Side-chain edits to a minibinder against a Spirosoma DUF2442 protein

The target is a DUF2442 domain-containing protein from Spirosoma, possibly a single domain of it.

Target sequence: MSPEPVSISELPVLANVWIDDSRVHFDLEDGRSVAWPLSWSVILTNATPEQRQRFSFSAYHVFWDELDEIIGIKNVLYPPTRLTSKQERLAT

Starting 85-residue minibinder: GPKLLVSEETLARARRMLRRLFGIDAVVSSDGYKVIAEVDARATVSDRDIIHLLKEILVADGAKFENGAPDSNATPENFEIRRVN

Predicted starting complex, target first:
């Protein structure tokens, strides 16, 4: 990863989360809004619309407990370049 | 200090979320005062990111200190990351 890692203390806090048919939307306390495509999660893509709406969120993460899915704002704002495995990055 | 009360269900959830978010297989346990995550030494995720996720899971699950204080009072000293082979 070429950018310097961002510490959690420098990340914006989630003010709200909402989901439409194609994206997860993150409203941030610093005034920004970011949209994240559902297609980037196989789990959310395969879930029903009702399952997608059953989430909770904390300062920095959104949780779908029923689905064992989690999205962190760090990865939304600073996504990994090329990852094909949860154990390690593939840097090719 | 007071004991930090964390259920086995919360520890199991923490393991699943670490795997889902960071792609790491961790053994997550508690000694009654700390939550301990044993993580493969080859994993590149930082201790700080792991602790941050663990704390947010504890808050979401309603873990609390023995004296009734909420887990939002947990500090980095309430977590231990062990890098194991």
């Amino acid at each position: 990863m070429s950018p310097e890692p961002v510490s959690i203390s420098e990340l914006p806090v989630l003010a709200n989360v909402w989901i439409d048919d194609s994206r997860v939307h993150f409203d941030l306390e610093d005034g920004r809004s970011v949209a994240w495509p559902l297609s980037w999660s196989v789990i959310l893509t395969n879930a029903t619309p009702e399952q997608r709406q059953r989430f909770s969120f904390s300062a920095y993460h959104v949780f779908w407990d029923e689905l064992d899915e989690i999205i962190g704002i760090k990865n939304v704002l600073y996504p990994p370049t090329r990852l094909t495995s949860k154990q390690e990055r593939l840097a090719t | 200090g007071p004991k930090l009360l964390v259920s086995e269900e919360t520890l199991a959830r923490a393991r699943r979320m670490l795997r889902r978010l960071f792609g790491i297989d961790a053994v997550v346990s508690s000694d009654g005062y700390k939550v301990i995550a044993e993580v493969d030494a080859r994993a590149t995720v930082s201790d700080r990111d792991i602790i941050h996720l663990l704390k947010e899971i504890l808050v979401a699950d309603g873990a609390k200190f023995e004296n009734g204080a909420p887990d939002s009072n947990a500090t980095p000293e309430n977590f231990e990351i062990r890098r194991v082979n």

All structures and outcomes described here are computed predictions, and none comes from an experiment.

The first variant makes the edit L53N in the binder's second helix, and predicted affinity decreases relative to the template, meaning the best design so far, here the starting sequence. L53 rests against target H61, whereas the asparagine variant cannot be placed reliably on the target. A shorter, polar side chain probably makes a poor substitute for leucine against that ring.

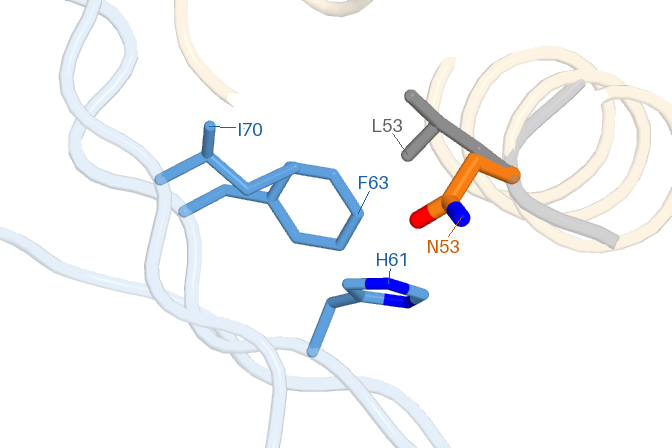
L53N overlaid on the template's pose, with the old side chain in gray, the new one in orange and target H61, F63 and I70 in blue. Here and below, any dashes link polar atoms that lie close in one sampled model; only those that persist from model to model count as bonds in the text.

E56F, a turn further along, is predicted to weaken binding. E56 hydrogen bonds to target S58 and H61 and to the backbone of Y60 and H61. Phenylalanine has no oxygen atoms to accept those bonds, which may be why no dependable complex emerges.

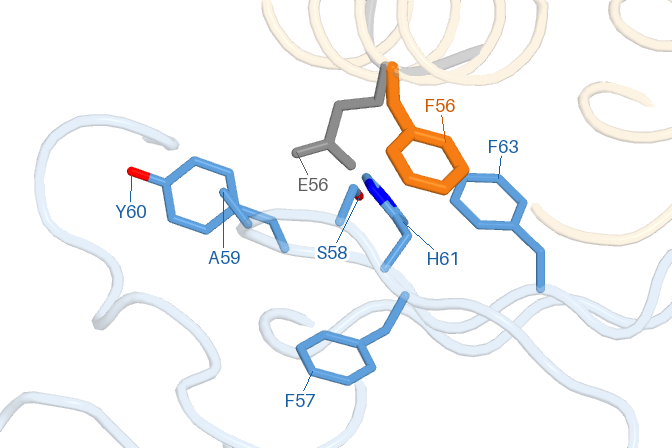
E56F laid onto the template's pose, beside target S58, Y60 and H61.

The double edit R20P/E56L is disfavored by the calculation. R20, in the binder's first helix, forms a salt bridge with target E69 and lies against I43 and I70. Proline removes the charge and tends to disrupt helices, while leucine cannot reproduce the hydrogen bonds of binder E56. The binding geometry becomes uncertain, and the effects of the two edits cannot be separated.

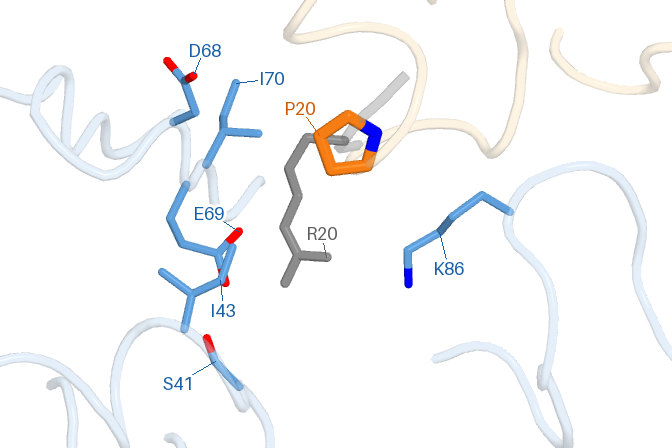
R20P superimposed on the template's pose, near target I43, E69 and I70.

With R13M in the first helix, the modelled interaction gets weaker. R13 pairs with the acidic target residue D65. Methionine is long and flexible but neutral, so the missing salt bridge is the likely reason that the variant finds no convincing fit.

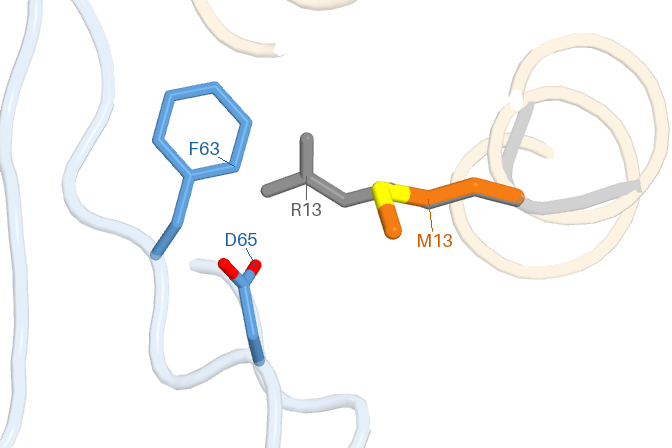
R13M set on the template's pose, with target F63 and D65.

R20I is predicted to be damaging. Isoleucine could in principle suit the nonpolar target residues I43 and I70, but it lacks arginine's reach and its attraction to target E69. No reliable placement results, suggesting that hydrophobic character alone is not enough here.

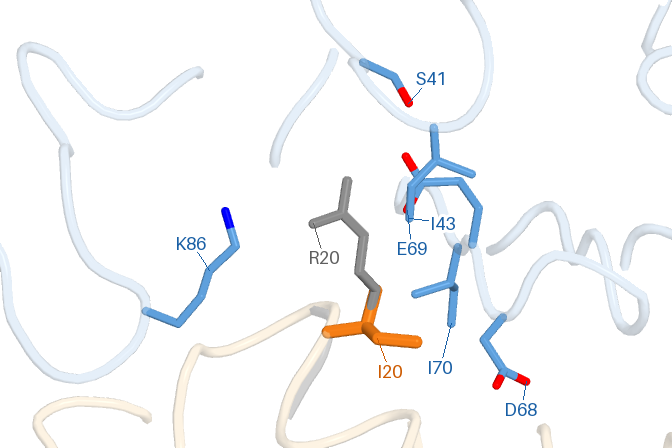
R20I overlaid on the template's pose, next to target I43, E69 and I70.

For D49Y, in the second helix, predicted affinity decreases. D49 touches target I8 and forms a salt bridge with target K74. The variant's own contacts are unresolved, but a bulky, neutral ring would give up the charge pairing and may be hard to accommodate.

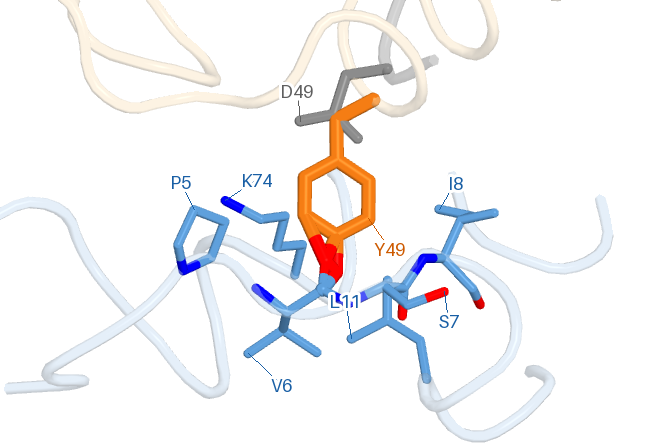
D49Y among target S7, I8, L11 and K74.

H52W, also in the second helix, is predicted to be tolerated, with essentially no change. Histidine contacts target I8 and Y60, and the larger tryptophan reaches L11, H61 and K74 as well. Elsewhere, binder R16 settles against target D68, while binder D61 comes near the similarly charged target D65. That repulsion might offset the broader packing, though the contacts do not settle the matter. The template keeps H52.

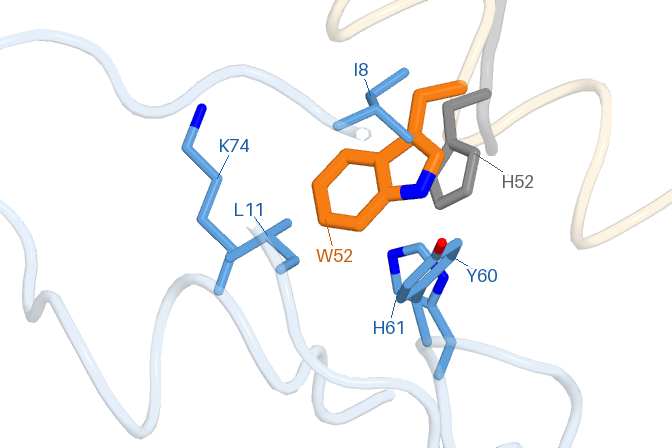
H52W with target I8, L11, Y60, H61 and K74.

R16A, in the first helix, is predicted to weaken binding. Trimming arginine to a methyl group removes the means of forming a salt bridge with target D68, and the binder no longer has a well-defined position. This charge pair appears to help hold the helix on the target.

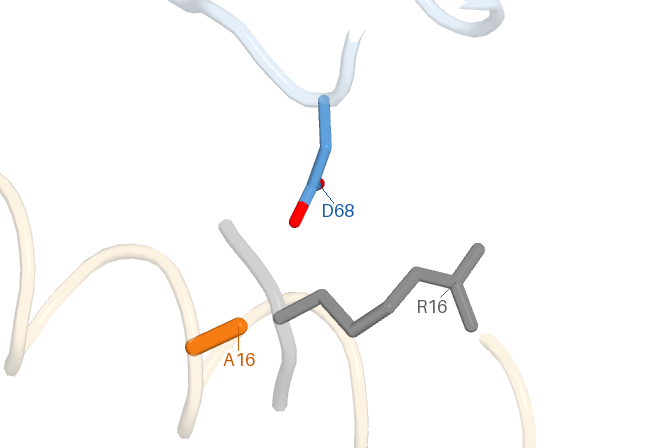
R16A opposite target D68.

When M17Q/I24M is applied, the modelled interaction gets weaker. M17, in the first helix, lies against target D68 and I70, while I24 sits in a binder loop with no consistent target contact. The variant yields no trustworthy complex. A polar glutamine beside target I70 is a plausible cause, but the loop edit could also contribute.

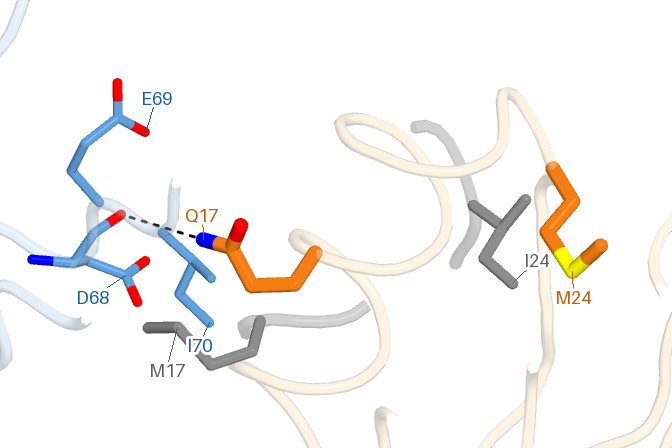
M17Q/I24M, shown with target D68, E69 and I70.

A60V, in the second helix, is predicted to be advantageous. Alanine makes no lasting contact with the target, whereas valine reaches target S58 and F63, and binder R16 also gains packing against target D68. The two added methyl groups probably fill spare room beside the aromatic ring. This variant becomes the template.

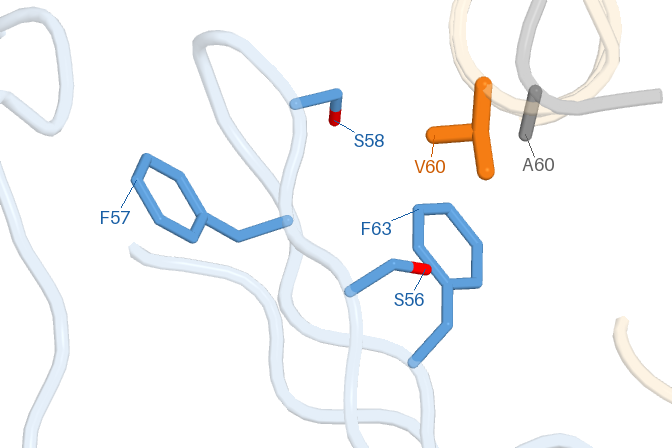
A60V alongside target S56, F57, S58 and F63.

With R13K, predicted affinity increases greatly. Both arginine and lysine lie against target D65 and form a salt bridge with it, but lysine also touches target F63. Its slimmer tip may fit better while supplying the charge that methionine lacks, although so small a contact change does not fully explain so large a gain. The template now carries R13K/A60V.

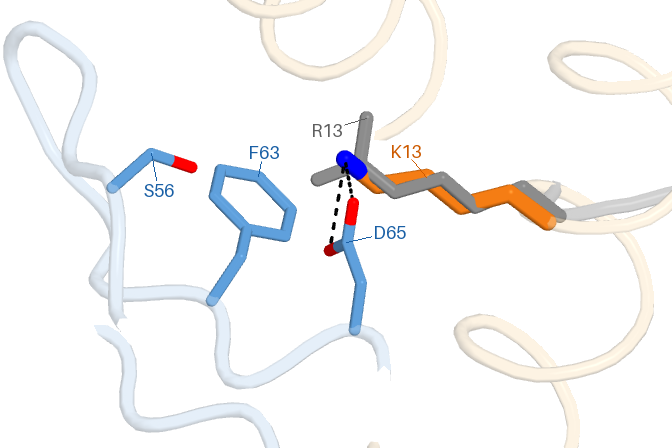
R13K near target S56, F63 and D65.

R48D, a charge reversal in the second helix, leaves predicted affinity about the same. Aspartate retains a hydrogen bond to target S7 but gives up arginine's packing against I8. Binder E56 gains contact with target A59 and F63 and loses its hydrogen bond to S58, while binder K13 and M17 lose touch with target F63. These shifts seem to cancel, and the template is unchanged.

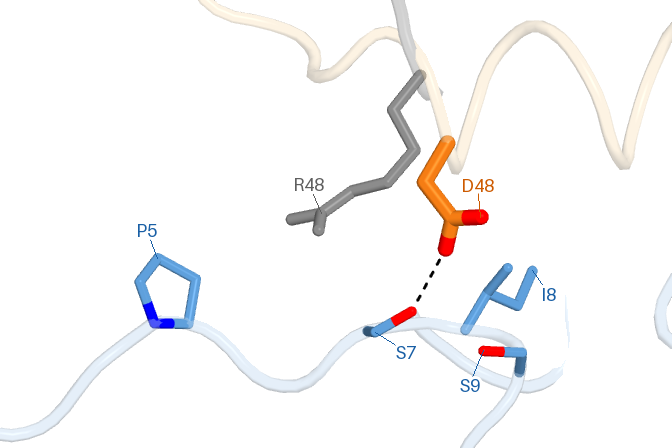
R48D beside target P5, S7, I8 and S9.

R16H is strongly disfavored by the calculation. In the template, R16 both leans on target D68 and pairs with its charge. Histidine is shorter and mostly uncharged at neutral pH, so it probably cannot maintain that link, and the binder's placement becomes unreliable.

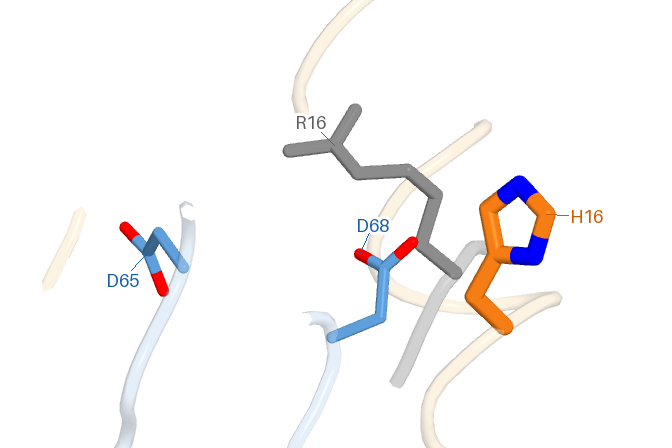
R16H with target D65 and D68.

R16L, at the same position, is predicted to be highly damaging. Leucine suits a helix and offers nonpolar surface, but nothing to complement target D68, and again no credible complex forms. Together, alanine, histidine and leucine suggest that this position needs a long, positively charged side chain.

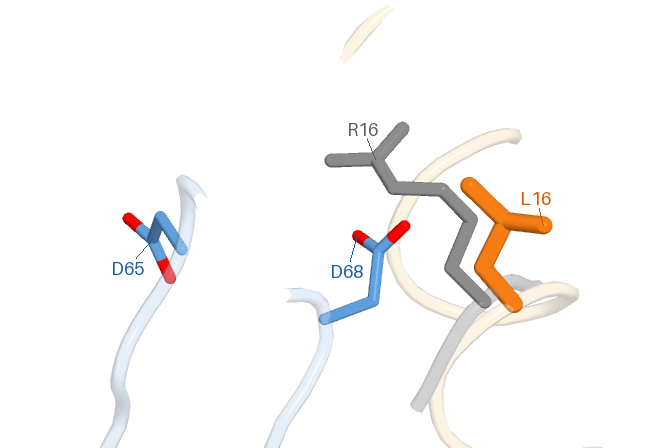
R16L facing target D65 and D68.

With R20E/D49H, the modelled interaction gets much weaker. Glutamate puts a negative charge where R20 pairs with target E69, and histidine removes the acidic partner of target K74. The bound arrangement is left undetermined. Losing a salt bridge from each helix is a reasonable explanation, with each edit's share unknown.

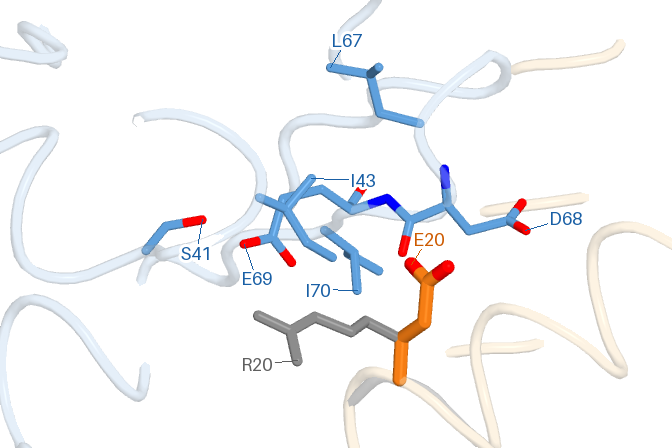
R20E laid onto the template's pose, near target I43, D68, E69 and I70.

R20K is predicted to weaken binding sharply. Lysine preserves the salt bridge to target E69 and the contact with I70, but misses I43. Binder K13 also loses its packing against target F63 and D65, and binder M17 parts from target F63. New contacts, from binder D49 to the backbone of target I8 and from binder H52 to target S9, apparently do not compensate. Charge alone seems insufficient at position 20, where arginine's longer reach and flat head may help seat the whole first helix.

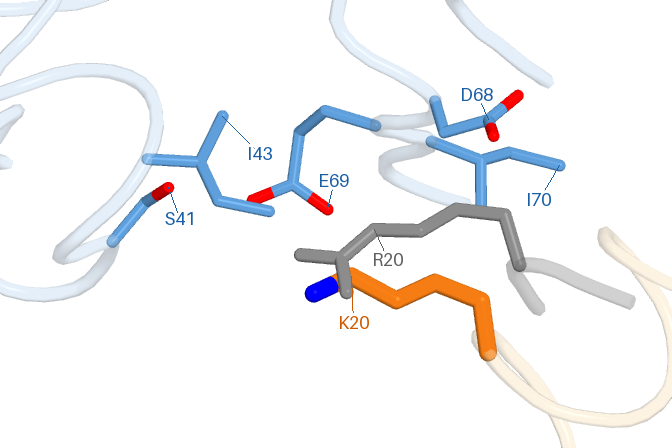
R20K among target I43, D68, E69 and I70.

The pair R48D/E56D is favored by the calculation. D48 now lies against target S7 and hydrogen bonds to S9 and to the backbone of I8 and S9. D56 keeps glutamate's hydrogen bonds, adds one to the backbone of target A59, and shifts its packing from target Y60 and H61 to A59 and F63. Binder D49 gains contacts with target I8 and K74, and binder V59 meets target S58, while binder K13 and R20 lose some packing. The shorter side chains may let the second helix sit closer. Since R48D alone makes little difference, the gain probably comes from E56D or from the combination. Both edits enter the template.

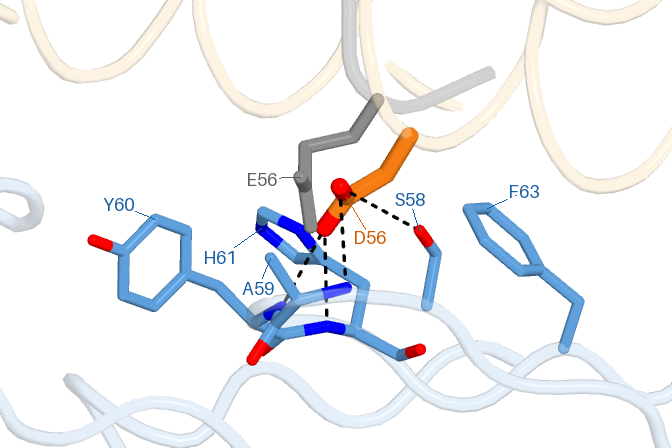
E56D with target S58, A59, Y60, H61 and F63.

For D49W/D56F, predicted affinity decreases steeply. Tryptophan spreads over target S7, I8, L11, Y60, H61 and K74 and hydrogen bonds to the backbone of V6, while phenylalanine touches target S56, F57, S58, H61 and F63. However, the salt bridge to target K74 disappears, along with the hydrogen bonds of binder D56 and those from binder D48 and D49 to the target backbone at I8 and S9. Broad aromatic contact appears unable to replace these directed polar interactions, though neither edit can be singled out. The template stands.

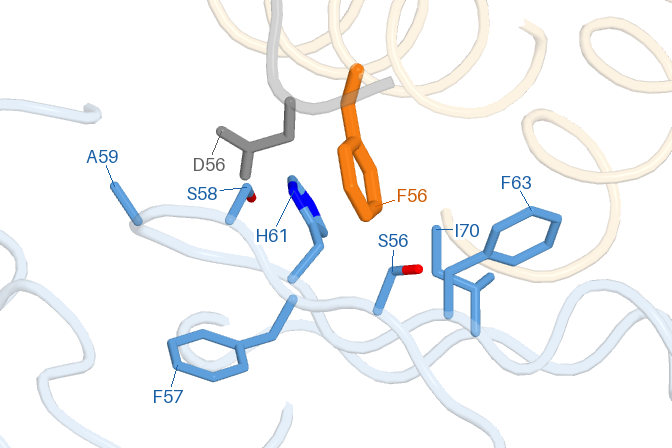
D56F beside target S56, F57, S58, H61 and F63.

The best design overall carries R13K/R48D/E56D/A60V, has a confidently modelled interface, and is predicted to bind far more strongly than the start.

Final sequence: GPKLLVSEETLAKARRMLRRLFGIDAVVSSDGYKVIAEVDARATVSDDDIIHLLKDILVVDGAKFENGAPDSNATPENFEIRRVN

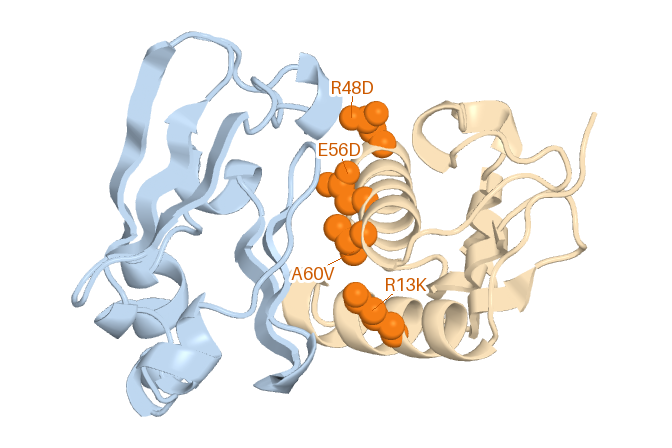
The final complex, with the target in pale blue, the binder in pale orange and the side chains that differ from the start as orange spheres.

Against this target, the predictions favor two binder helices with different chemistry. The first presents positive charges to an acidic stretch, with binder K13, R16 and R20 pairing with target D65, D68 and E69 respectively. The choice of basic residue matters, since lysine is strongly preferred at 13 and arginine at 20. Beside them, binder M17 and L21 provide nonpolar cover for target I70.

On the second helix, the calculations favor short acidic side chains: D56 to hydrogen bond with the target segment from S58 to H61, D49 to pair with target K74, and, at least alongside D56, D48 to meet the target backbone at I8 and S9. Aliphatic binder residues L53, I57 and V60 gather around target F63, with valine preferred to alanine at 60. Binder position 52 accepts tryptophan without benefit. The changes predicted to be damaging, and so best avoided, are removing the salt-bridging charges, putting a small polar residue at 53, and replacing the acids at 49 or 56 with aromatic rings, even when those rings touch more of the target.